Researcher: The target is an SprT-like family protein: MSYKSRKRKSEYRKKTQLFYNLVRQSREWAISQYGVKIDISIFLNSKKTDSLLKNNQSGYILSSSEDVPKKIVISKEFLEKNKPIDIQAIIQHEFLHYIGWKLDKGFDDGDEWFENQLARNLLYSNYNIFLNYALLS

The starting antibody Fv is: VH: EVQLVQSGAEVKKPGASVKVSCKASGYIPLGSVFHWVRQAPGQGLEWIGGIGYANGTTIYRRKFQGRVTMTADTSTSTVYMELSSLRSEDTAVYYCARMEQLALFYWGQGTLVTVSS VL: DVQVTQSPSSLSASVGDRVTITCRSSQSISDSDGDNYLSWYLHKPGKAPQLLIYEASNRASGVPDRFSGSGSGTDFTLTISSLQPEDFATYYCMQMSKSPLTFGQGTKVEIK

In silico complex, binder last:
């Protein structure tokens, strides 16, 4: 194994560790703000192997046929291309879907409760571009 | 246990700038949001703006847009508010607050800023 | 902007009295799931403000149960069931439904 190959593996492990540290901190955020424990699995998947990761999609939440959340997935490609603070925001966004489901709120993109929580947490909306723009301006 | 400790009182001349710091002594989840609120003498509480602790996203009350800058430094657990082009009506106690339970739960002790000739 | 108006602006009361403060917003600060984006704060001179009630009716941790909040839509109430010596302060409501966040003008509760 070459020096360059060992260095790339070391950097990948550091970035993966950073991701799981951000997940841990986001679980703590969910408890502190909403009183909700995120007790489903969070995965880091590549667009190459996960067909549910569409173009431009940074993550998703997957539910069973009974609409029970089963897992959250974050894009490996998004992690590689973006700053840690942007990764944190996407994790929080996906966690808000689970939080809303747990609290029996409108938890889908575009639902009033969900969009209000994005605004209160200064998070970007996938659905309400004008709201995001107004918060930032 | 969370405590927010603000920088000390400041006296400024009109036209100057002031930068107030707010340092947390406890753990801050990176998704936290901080807000700045002021109270001028004899007045009520007035919201200035807010900042996402980790992502640096800001929102400012329109009357302060162009004069206020909020920043965060996660390596020192500190958020800052800088107000420029100071006037006498900017004399106030400035508070930082951290959102918890979707409200302003943790508050700094306040920083008196006095603007006088 | 959402305006929030408190009533009364001030009041005089004795220890043991029941105190009621109202907060009215210029537009609804509730959502379709029934969440109310209103909080109540206590403020004493020389001290930091203290959160009492969040989301209209939930007591913040550490707040005595003599404090209660109620209301929805545009009309909200803070009640102190039996006023204590430490409760003489100025009280503020704040809406967090829409930017900018806005406080009521405050209600000063004074000892009679």
């Amino acid at each position: 194994m070459s020096y360059k190959s060992r260095k790339r593996k070391s950097e990948y492990r550091k970035k993966t560790q950073l991701f799981y540290n951000l997940v841990r901190q986001s679980r703590e955020w969910a408890i502190s703000q909403y009183g909700v424990k995120i007790d489903i699995s969070i995965f880091l998947n590549s667009k190459k192997t996960d067909s549910l990761l569409k173009n431009n999609q940074s993550g998703y939440i997957l539910s069973s046929s009974e609409d029970v959340p089963k897992k959250i997935v974050i894009s490996k490609e998004f992690l590689e291309k973006n700053k840690p603070i942007d990764i944190q925001a996407i994790i929080q966004h996906e966690f808000l879907h689970y939080i809303g489901w747990k609290l029996d709120k409108g938890f889908d993109d575009g639902d009033e409760w969900f969009e209000n929580q994005l605004a209160r947490n200064l998070l970007y909306s996938n659905y309400n571009i004008f709201l995001n723009y107004a918060l930032l301006s | 246990e969370v405590q927010l400790v603000q920088s000390g009182a400041e006296v400024k001349k009109p036209g100057a700038s002031v930068k107030v710091s707010c340092k947390a002594s406890g753990y801050i989840p990176l998704g936290s949001v901080f807000h700045w609120v002021r109270q001028a003498p004899g007045q009520g509480l007035e919201w200035i703006g807010g900042i996402g602790y980790a992502n640096g996203t800001t929102i400012y009350r329109r009357k302060f847009q162009g004069r206020v800058t909020m920043t965060a430094d996660t390596s020192t657990s500190t958020v800052y508010m800088e107000l420029s082009s100071l006037r006498s009506e900017d004399t106030a106690v400035y508070y930082c607050a951290r959102m918890e339970q979707l409200a302003l739960f943790y508050w700094g002790q306040g920083t008196l800023v006095t603007v006088s000739s | 902007d959402v305006q929030v108006t408190q009533s009364p602006s001030s009041l005089s009361a004795s220890v043991g009295d029941r105190v009621t403060i109202t907060c009215r917003s210029s537009q609804s600060i509730s959502d379709s799931d029934g969440d109310n984006y209103l909080s109540w704060y206590l403020h004493k001179p020389g001290k930091a403000p203290q959160l009492l009630i969040y989301e209209a009716s939930n007591r913040a941790s550490g707040v005595p149960d003599r404090f209660s909040g109620s209301g929805s839509g545009t009309d909200f109430t803070l009640t102190i069931s039996s006023l204590q010596p430490e409760d003489f302060a100025t009280y503020y409501c704040m809406q967090m439904s829409k930017s900018p966040l806005t406080f009521g003008q405050g209600t000063k509760v004074e000892i009679k």

Modeller: Every structure and binding outcome here is a prediction, with no measurement behind it.

Researcher: Numbering sequentially along each chain, how is binding affected by leucine in place of both heavy Gln101 and light Met96?

Modeller: Very negatively, the predictions say. Heavy Gln101 in CDR-H3 originally grazes target Ser32 and Gln33, and light Met96 in CDR-L3 grazes target Arg120. With both leucines, no reliable binding arrangement emerges. Such faint contacts don't explain the loss, and the starting design remains the current lead.

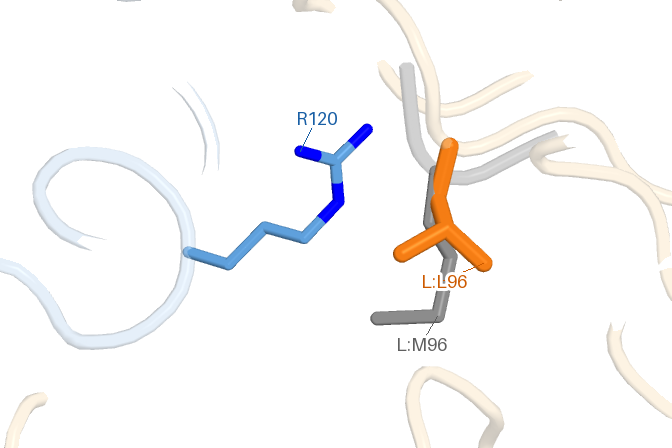
Leucine in place of light Met96 is shown near target Arg120, with the old side chain gray, the new orange and the target blue. Here and below, any dashes link polar atoms that lie close in one sampled model; some don't hold up in repeat predictions, and the text doesn't count them.

Researcher: I'm worried that methionine in place of heavy Ile59, with threonine in place of heavy Leu102, might wreck binding. Should I be?

Modeller: Yes, binding is predicted to worsen greatly. Heavy Ile59 in CDR-H2 rests against target Leu122 and Leu135, and heavy Leu102 in CDR-H3 against target Tyr34 and Arg120. The candidate cannot be placed with confidence. Disturbed hydrophobic packing at either position could be responsible.

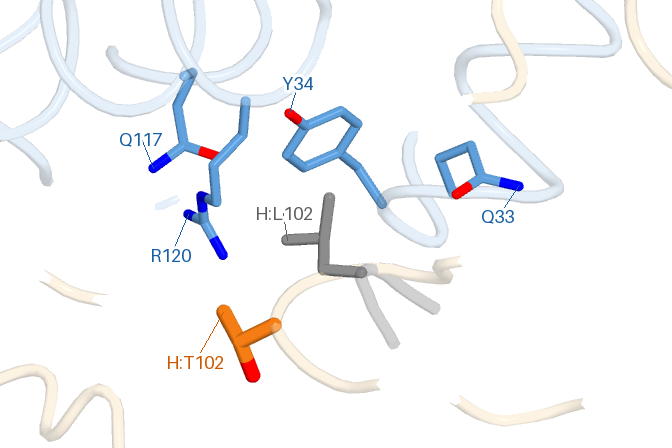
Threonine in place of heavy Leu102 is shown with target Gln33, Tyr34, Gln117 and Arg120.

Researcher: Would a candidate with tyrosine in place of heavy Gly31 outcompete the current lead?

Modeller: No, it is expected to lose badly. This CDR-H1 glycine hydrogen-bonds through its backbone to target Trp29, and tyrosine leaves no convincing complex. Perhaps the ring has no room, or the loop needs glycine's backbone freedom.

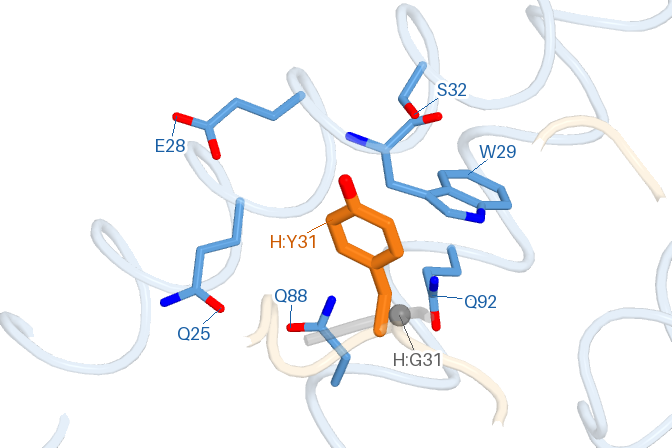
Tyrosine in place of heavy Gly31 is shown with target Trp29, Gln92 and their neighbours.

Researcher: What happens to binding with lysine in place of heavy Ile59 and leucine in place of light Asp31?

Modeller: Predicted binding falls sharply. The isoleucine's packing on target Leu122 and Leu135, and the CDR-L1 aspartate's on target Glu112, give way to an uncertain arrangement. A charge beside leucines or a greasy group beside glutamate could each be costly.

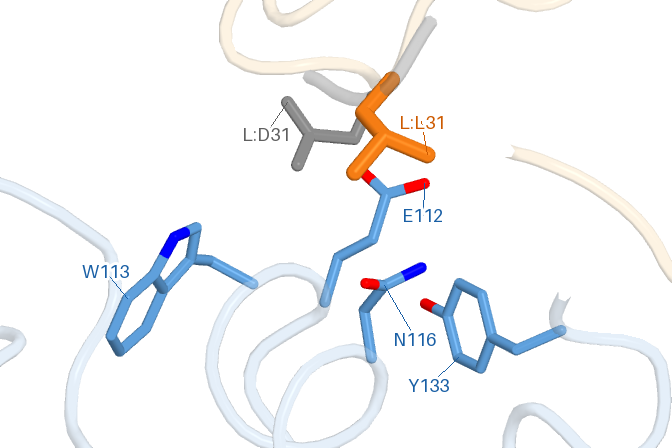
Leucine in place of light Asp31 is shown with target Glu112, Trp113, Asn116 and Tyr133.

Researcher: Should I worry about leucine in place of heavy Gly52 and glycine in place of heavy Asn55?

Modeller: No, modelled binding is about the same. In CDR-H2, the leucine packs against target Leu122, which heavy Gly52 only brushes. Heavy position 55, however, gives up its hydrogen bond to that residue's backbone and merely skims target Ile85. The gains, including a backbone hydrogen bond from heavy Leu30 to target Gln25, may just offset the loss. Neither replacement is kept.

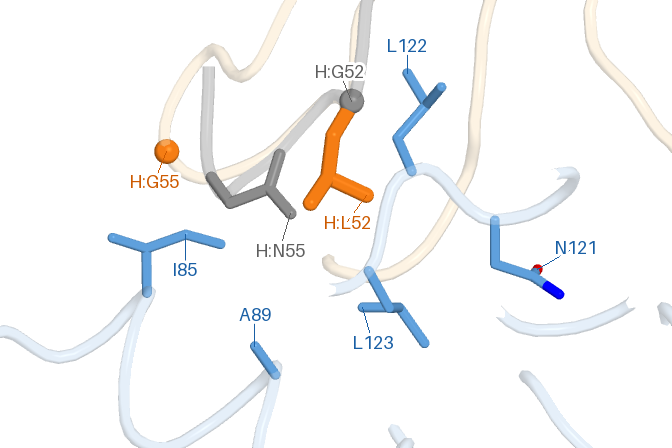
Leucine in place of heavy Gly52 and glycine in place of heavy Asn55 are shown around target Ile85 and Leu122.

Researcher: Would glutamate in place of heavy Met99, plus leucine in place of heavy Gln101, beat the current lead?

Modeller: No, the prediction puts it far behind. In CDR-H3, the methionine's backbone hydrogen-bonds to target Gln33, and the glutamine lightly touches target Ser32 and Gln33. The candidate has no dependable fit. Both candidates carrying heavy Leu101 fare badly, which casts suspicion on it without isolating it.

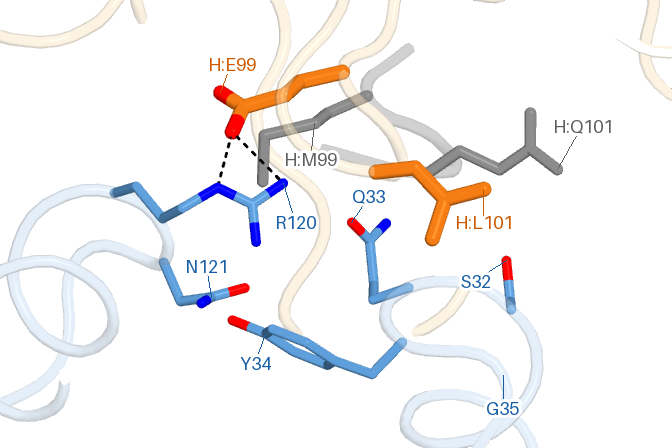
Glutamate in place of heavy Met99 and leucine in place of heavy Gln101 are shown near target Ser32, Gln33 and Arg120.

Researcher: How is binding affected by tyrosine in place of heavy Ala54 and tryptophan in place of heavy Ile59?

Modeller: It is computed to suffer severely. The alanine just reaches target Ile85, while the isoleucine lies against target Leu122 and Leu135. With two aromatics in CDR-H2, the complex is unresolved, possibly because either crowds the interface.

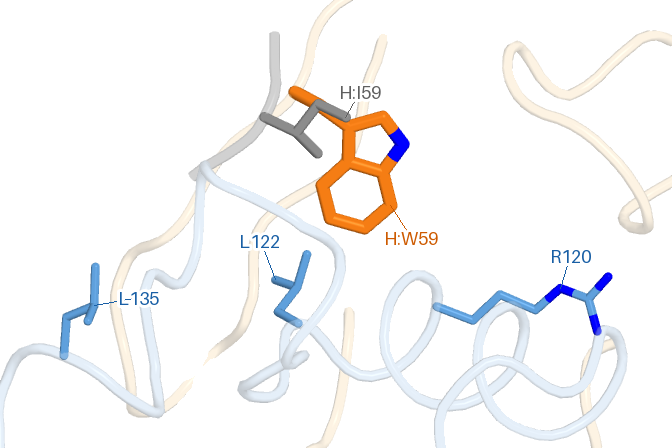
Tryptophan in place of heavy Ile59 is shown with target Arg120, Leu122 and Leu135.

Researcher: Could arginine in place of heavy Thr57, with alanine in place of light Asp33, wreck binding?

Modeller: No, they seem to leave predicted binding alone. The CDR-H2 arginine keeps threonine's packing on target Leu122 and adds target Tyr124. The CDR-L1 alanine loses a hydrogen bond to the backbone of target Gly106 and most contact with target Lys105, while light Asp35 gains a hydrogen bond to target Trp113. It looks like an even trade, and the current lead stands.

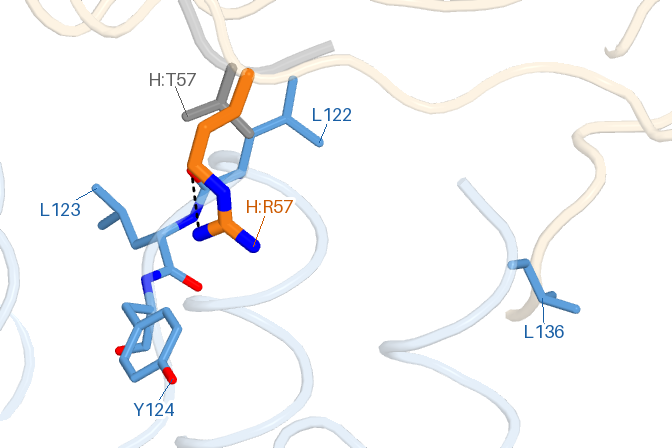
Arginine in place of heavy Thr57 is shown with target Leu122, Leu123, Tyr124 and Leu136.

Researcher: Would tryptophan in place of heavy Thr57, with arginine in place of light Asp31, outcompete the current lead?

Modeller: No, it is predicted to lose heavily. The original residues lean on target Leu122 and Glu112 respectively, and their replacements yield no trustworthy structure. Arginine might seem a natural partner for glutamate, but size may matter more at either position.

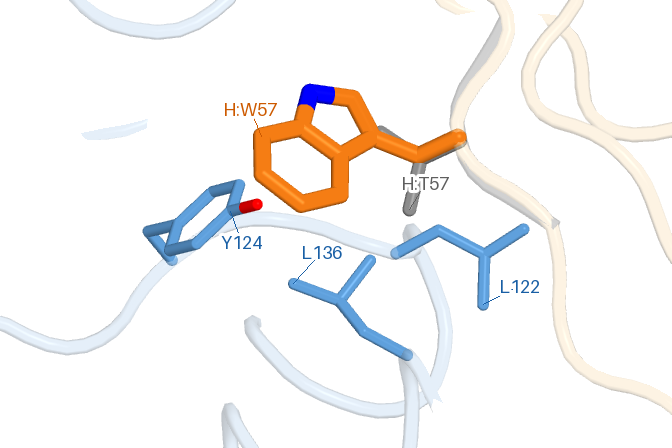
Tryptophan in place of heavy Thr57 is overlaid on the earlier design's pose, beside target Leu122, Tyr124 and Leu136.

Researcher: How does binding respond to lysine in place of light Ser32 and tyrosine in place of light Leu101?

Modeller: Positively, by prediction, so this becomes the current lead. The CDR-L1 lysine keeps serine's backbone hydrogen bond to target Glu112 but loses the side-chain one. The CDR-L3 tyrosine brushes target Ala119 and Arg120, where leucine has no lasting contact. Charge attraction might help, but no salt bridge appears, and the contacts don't clearly explain the gain.

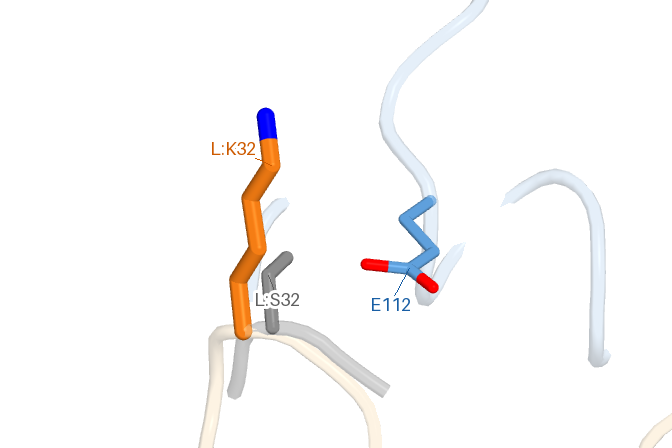
Lysine in place of light Ser32 is shown with target Glu112.

Researcher: I'm worried phenylalanine in place of light Ser99 might spoil binding. Should I be?

Modeller: No, it is expected to enhance binding, and it joins the current lead. The CDR-L3 serine makes no stable contact, whereas the ring settles against target Ala119 and Leu122, probably burying hydrophobic surface. Elsewhere, light Glu55 gains a salt bridge to target Arg120, heavy Gln101 a backbone-to-backbone hydrogen bond with target Ser32, and heavy Ile59 contact with target Ala134.

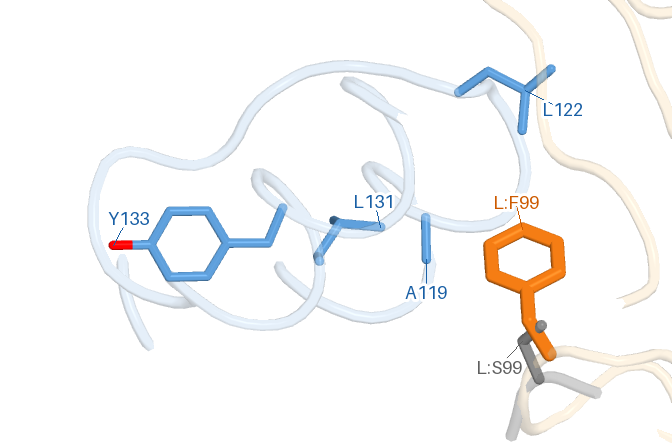
Phenylalanine in place of light Ser99 is shown with target Ala119, Leu122, Leu131 and Tyr133.

Researcher: Would glutamine in place of light Phe99 win against the current lead?

Modeller: No, on the predictions it would lose. Glutamine hydrogen-bonds to the backbone of target Ala119 and meets target Ala134, but the ring's packing goes, as does the light Glu55 salt bridge. Even with hydrogen bonds gained elsewhere, polar contacts seem a poor substitute for covering this patch. Phenylalanine stays.

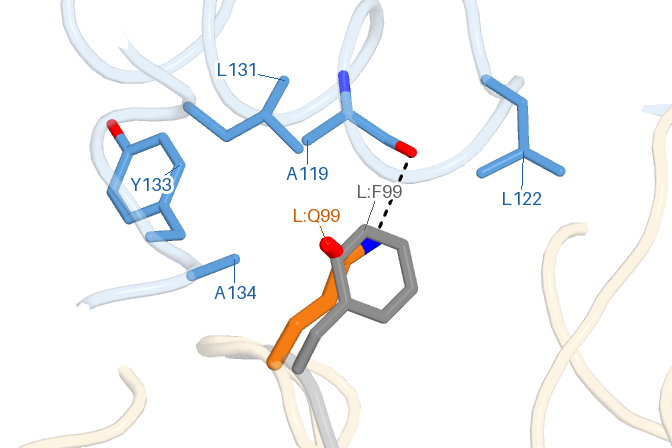
Glutamine in place of light Phe99 is shown near target Ala119, Leu122 and Ala134.

Researcher: How is binding affected by glycine in place of heavy Gln101?

Modeller: Negatively, as modelled, so glutamine stays. The backbone hydrogen bond to target Ser32 gives way to ones with target Gln33 and Arg120. Heavy Met99 loses its bond to target Gln33, and heavy Glu100 and Leu102 lose their packing on target Ser32 and Tyr34 respectively. Glycine's flexibility may let CDR-H3 settle less favorably.

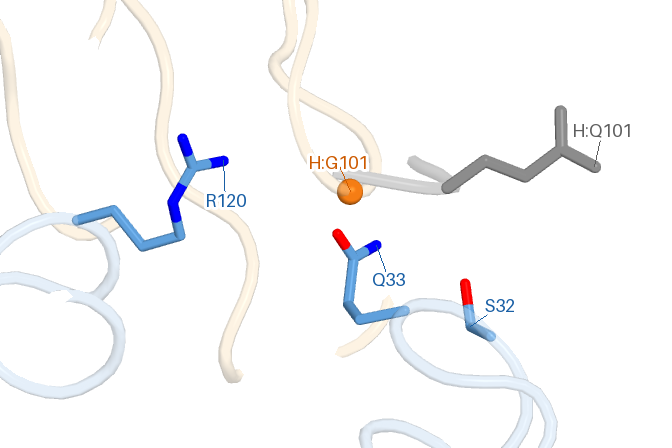
Glycine in place of heavy Gln101 is shown with target Ser32, Gln33 and Arg120.

Researcher: Should I be concerned about glutamate in place of heavy Met99 with serine in place of heavy Glu100?

Modeller: No, binding is predicted to improve, and both enter the current lead. Where methionine offers a backbone hydrogen bond, glutamate packs and hydrogen-bonds with target Gln33 and forms a salt bridge with target Arg120. Serine turns packing on target Ser32 into hydrogen bonds with its backbone and side chain. Both seem suited to this polar patch, so neither earns sole credit. Evidently heavy Glu99 can be accommodated, which further implicates its earlier partner, heavy Leu101.

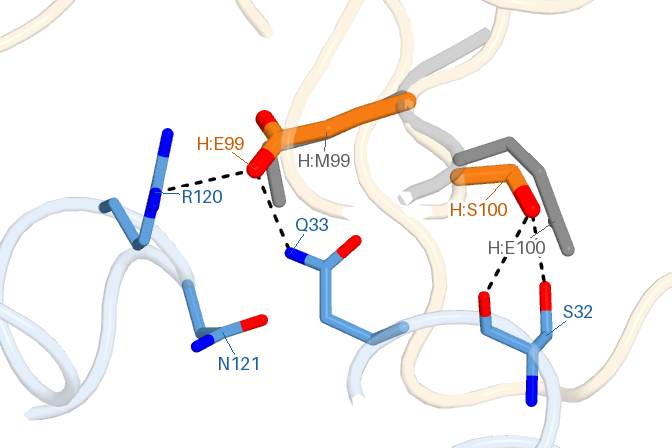
Glutamate in place of heavy Met99 and serine in place of heavy Glu100 are shown near target Ser32, Gln33 and Arg120.

Researcher: Would glycine in place of heavy Leu102, with methionine in place of light Phe99, outcompete the current lead?

Modeller: No, its computed binding is far weaker. Leucine packs against target Gln33, Tyr34 and Arg120, while glycine scarcely reaches that arginine. Methionine only skims target Ala119 and Leu122, which the ring covers. Heavy Glu99 and Ser100 also lose hydrogen bonds, suggesting that the packing supports nearby polar contacts. Neither replacement is kept.

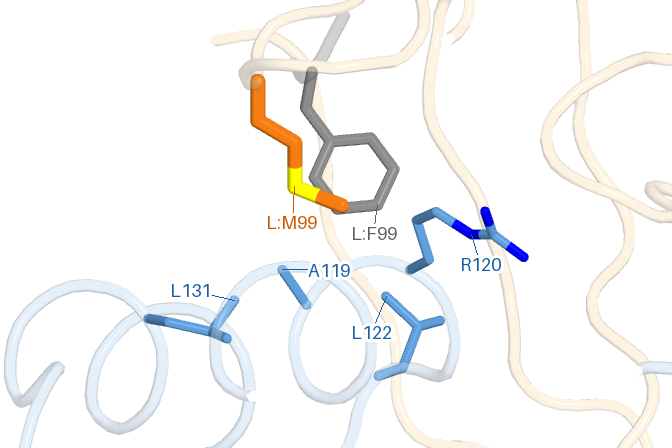
Methionine in place of light Phe99 is shown with target Ala119, Arg120, Leu122 and Leu131.

Researcher: Which design comes out best overall?

Modeller: The one carrying heavy Glu99 and Ser100 with light Lys32, Phe99 and Tyr101. It has a confidently modelled interface and is predicted to bind far better than the start: VH: EVQLVQSGAEVKKPGASVKVSCKASGYIPLGSVFHWVRQAPGQGLEWIGGIGYANGTTIYRRKFQGRVTMTADTSTSTVYMELSSLRSEDTAVYYCARESQLALFYWGQGTLVTVSS VL: DVQVTQSPSSLSASVGDRVTITCRSSQSISDKDGDNYLSWYLHKPGKAPQLLIYEASNRASGVPDRFSGSGSGTDFTLTISSLQPEDFATYYCMQMSKFPYTFGQGTKVEIK

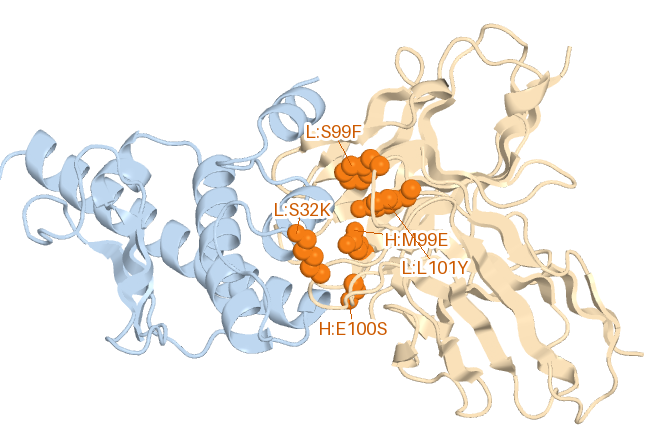
The final complex is shown with the target pale blue, the binder pale orange and side chains that differ from the start as orange spheres.

Researcher: What does this target want from a binder?

Modeller: The predictions favor a CDR-H3 that engages target Ser32, Gln33, Tyr34 and Arg120, with an acid at heavy 99 paired with a small hydroxyl at heavy 100, followed by glutamine and leucine. They also favor hydrophobic cover for target Ala119 and Leu122 from an aromatic ring at light 99, with heavy Ile59 meeting the same leucine. In CDR-L1, the best design keeps light Asp31 and Lys32 against target Glu112, and light Asp35 paired with target Lys105.

They argue against bulk at heavy 31, glycine at heavy 101 and a polar side chain at light 99. Leucine at heavy 101 and replacements of heavy Ile59, heavy Leu102 or light Asp31 also look risky, though that evidence comes only from paired replacements.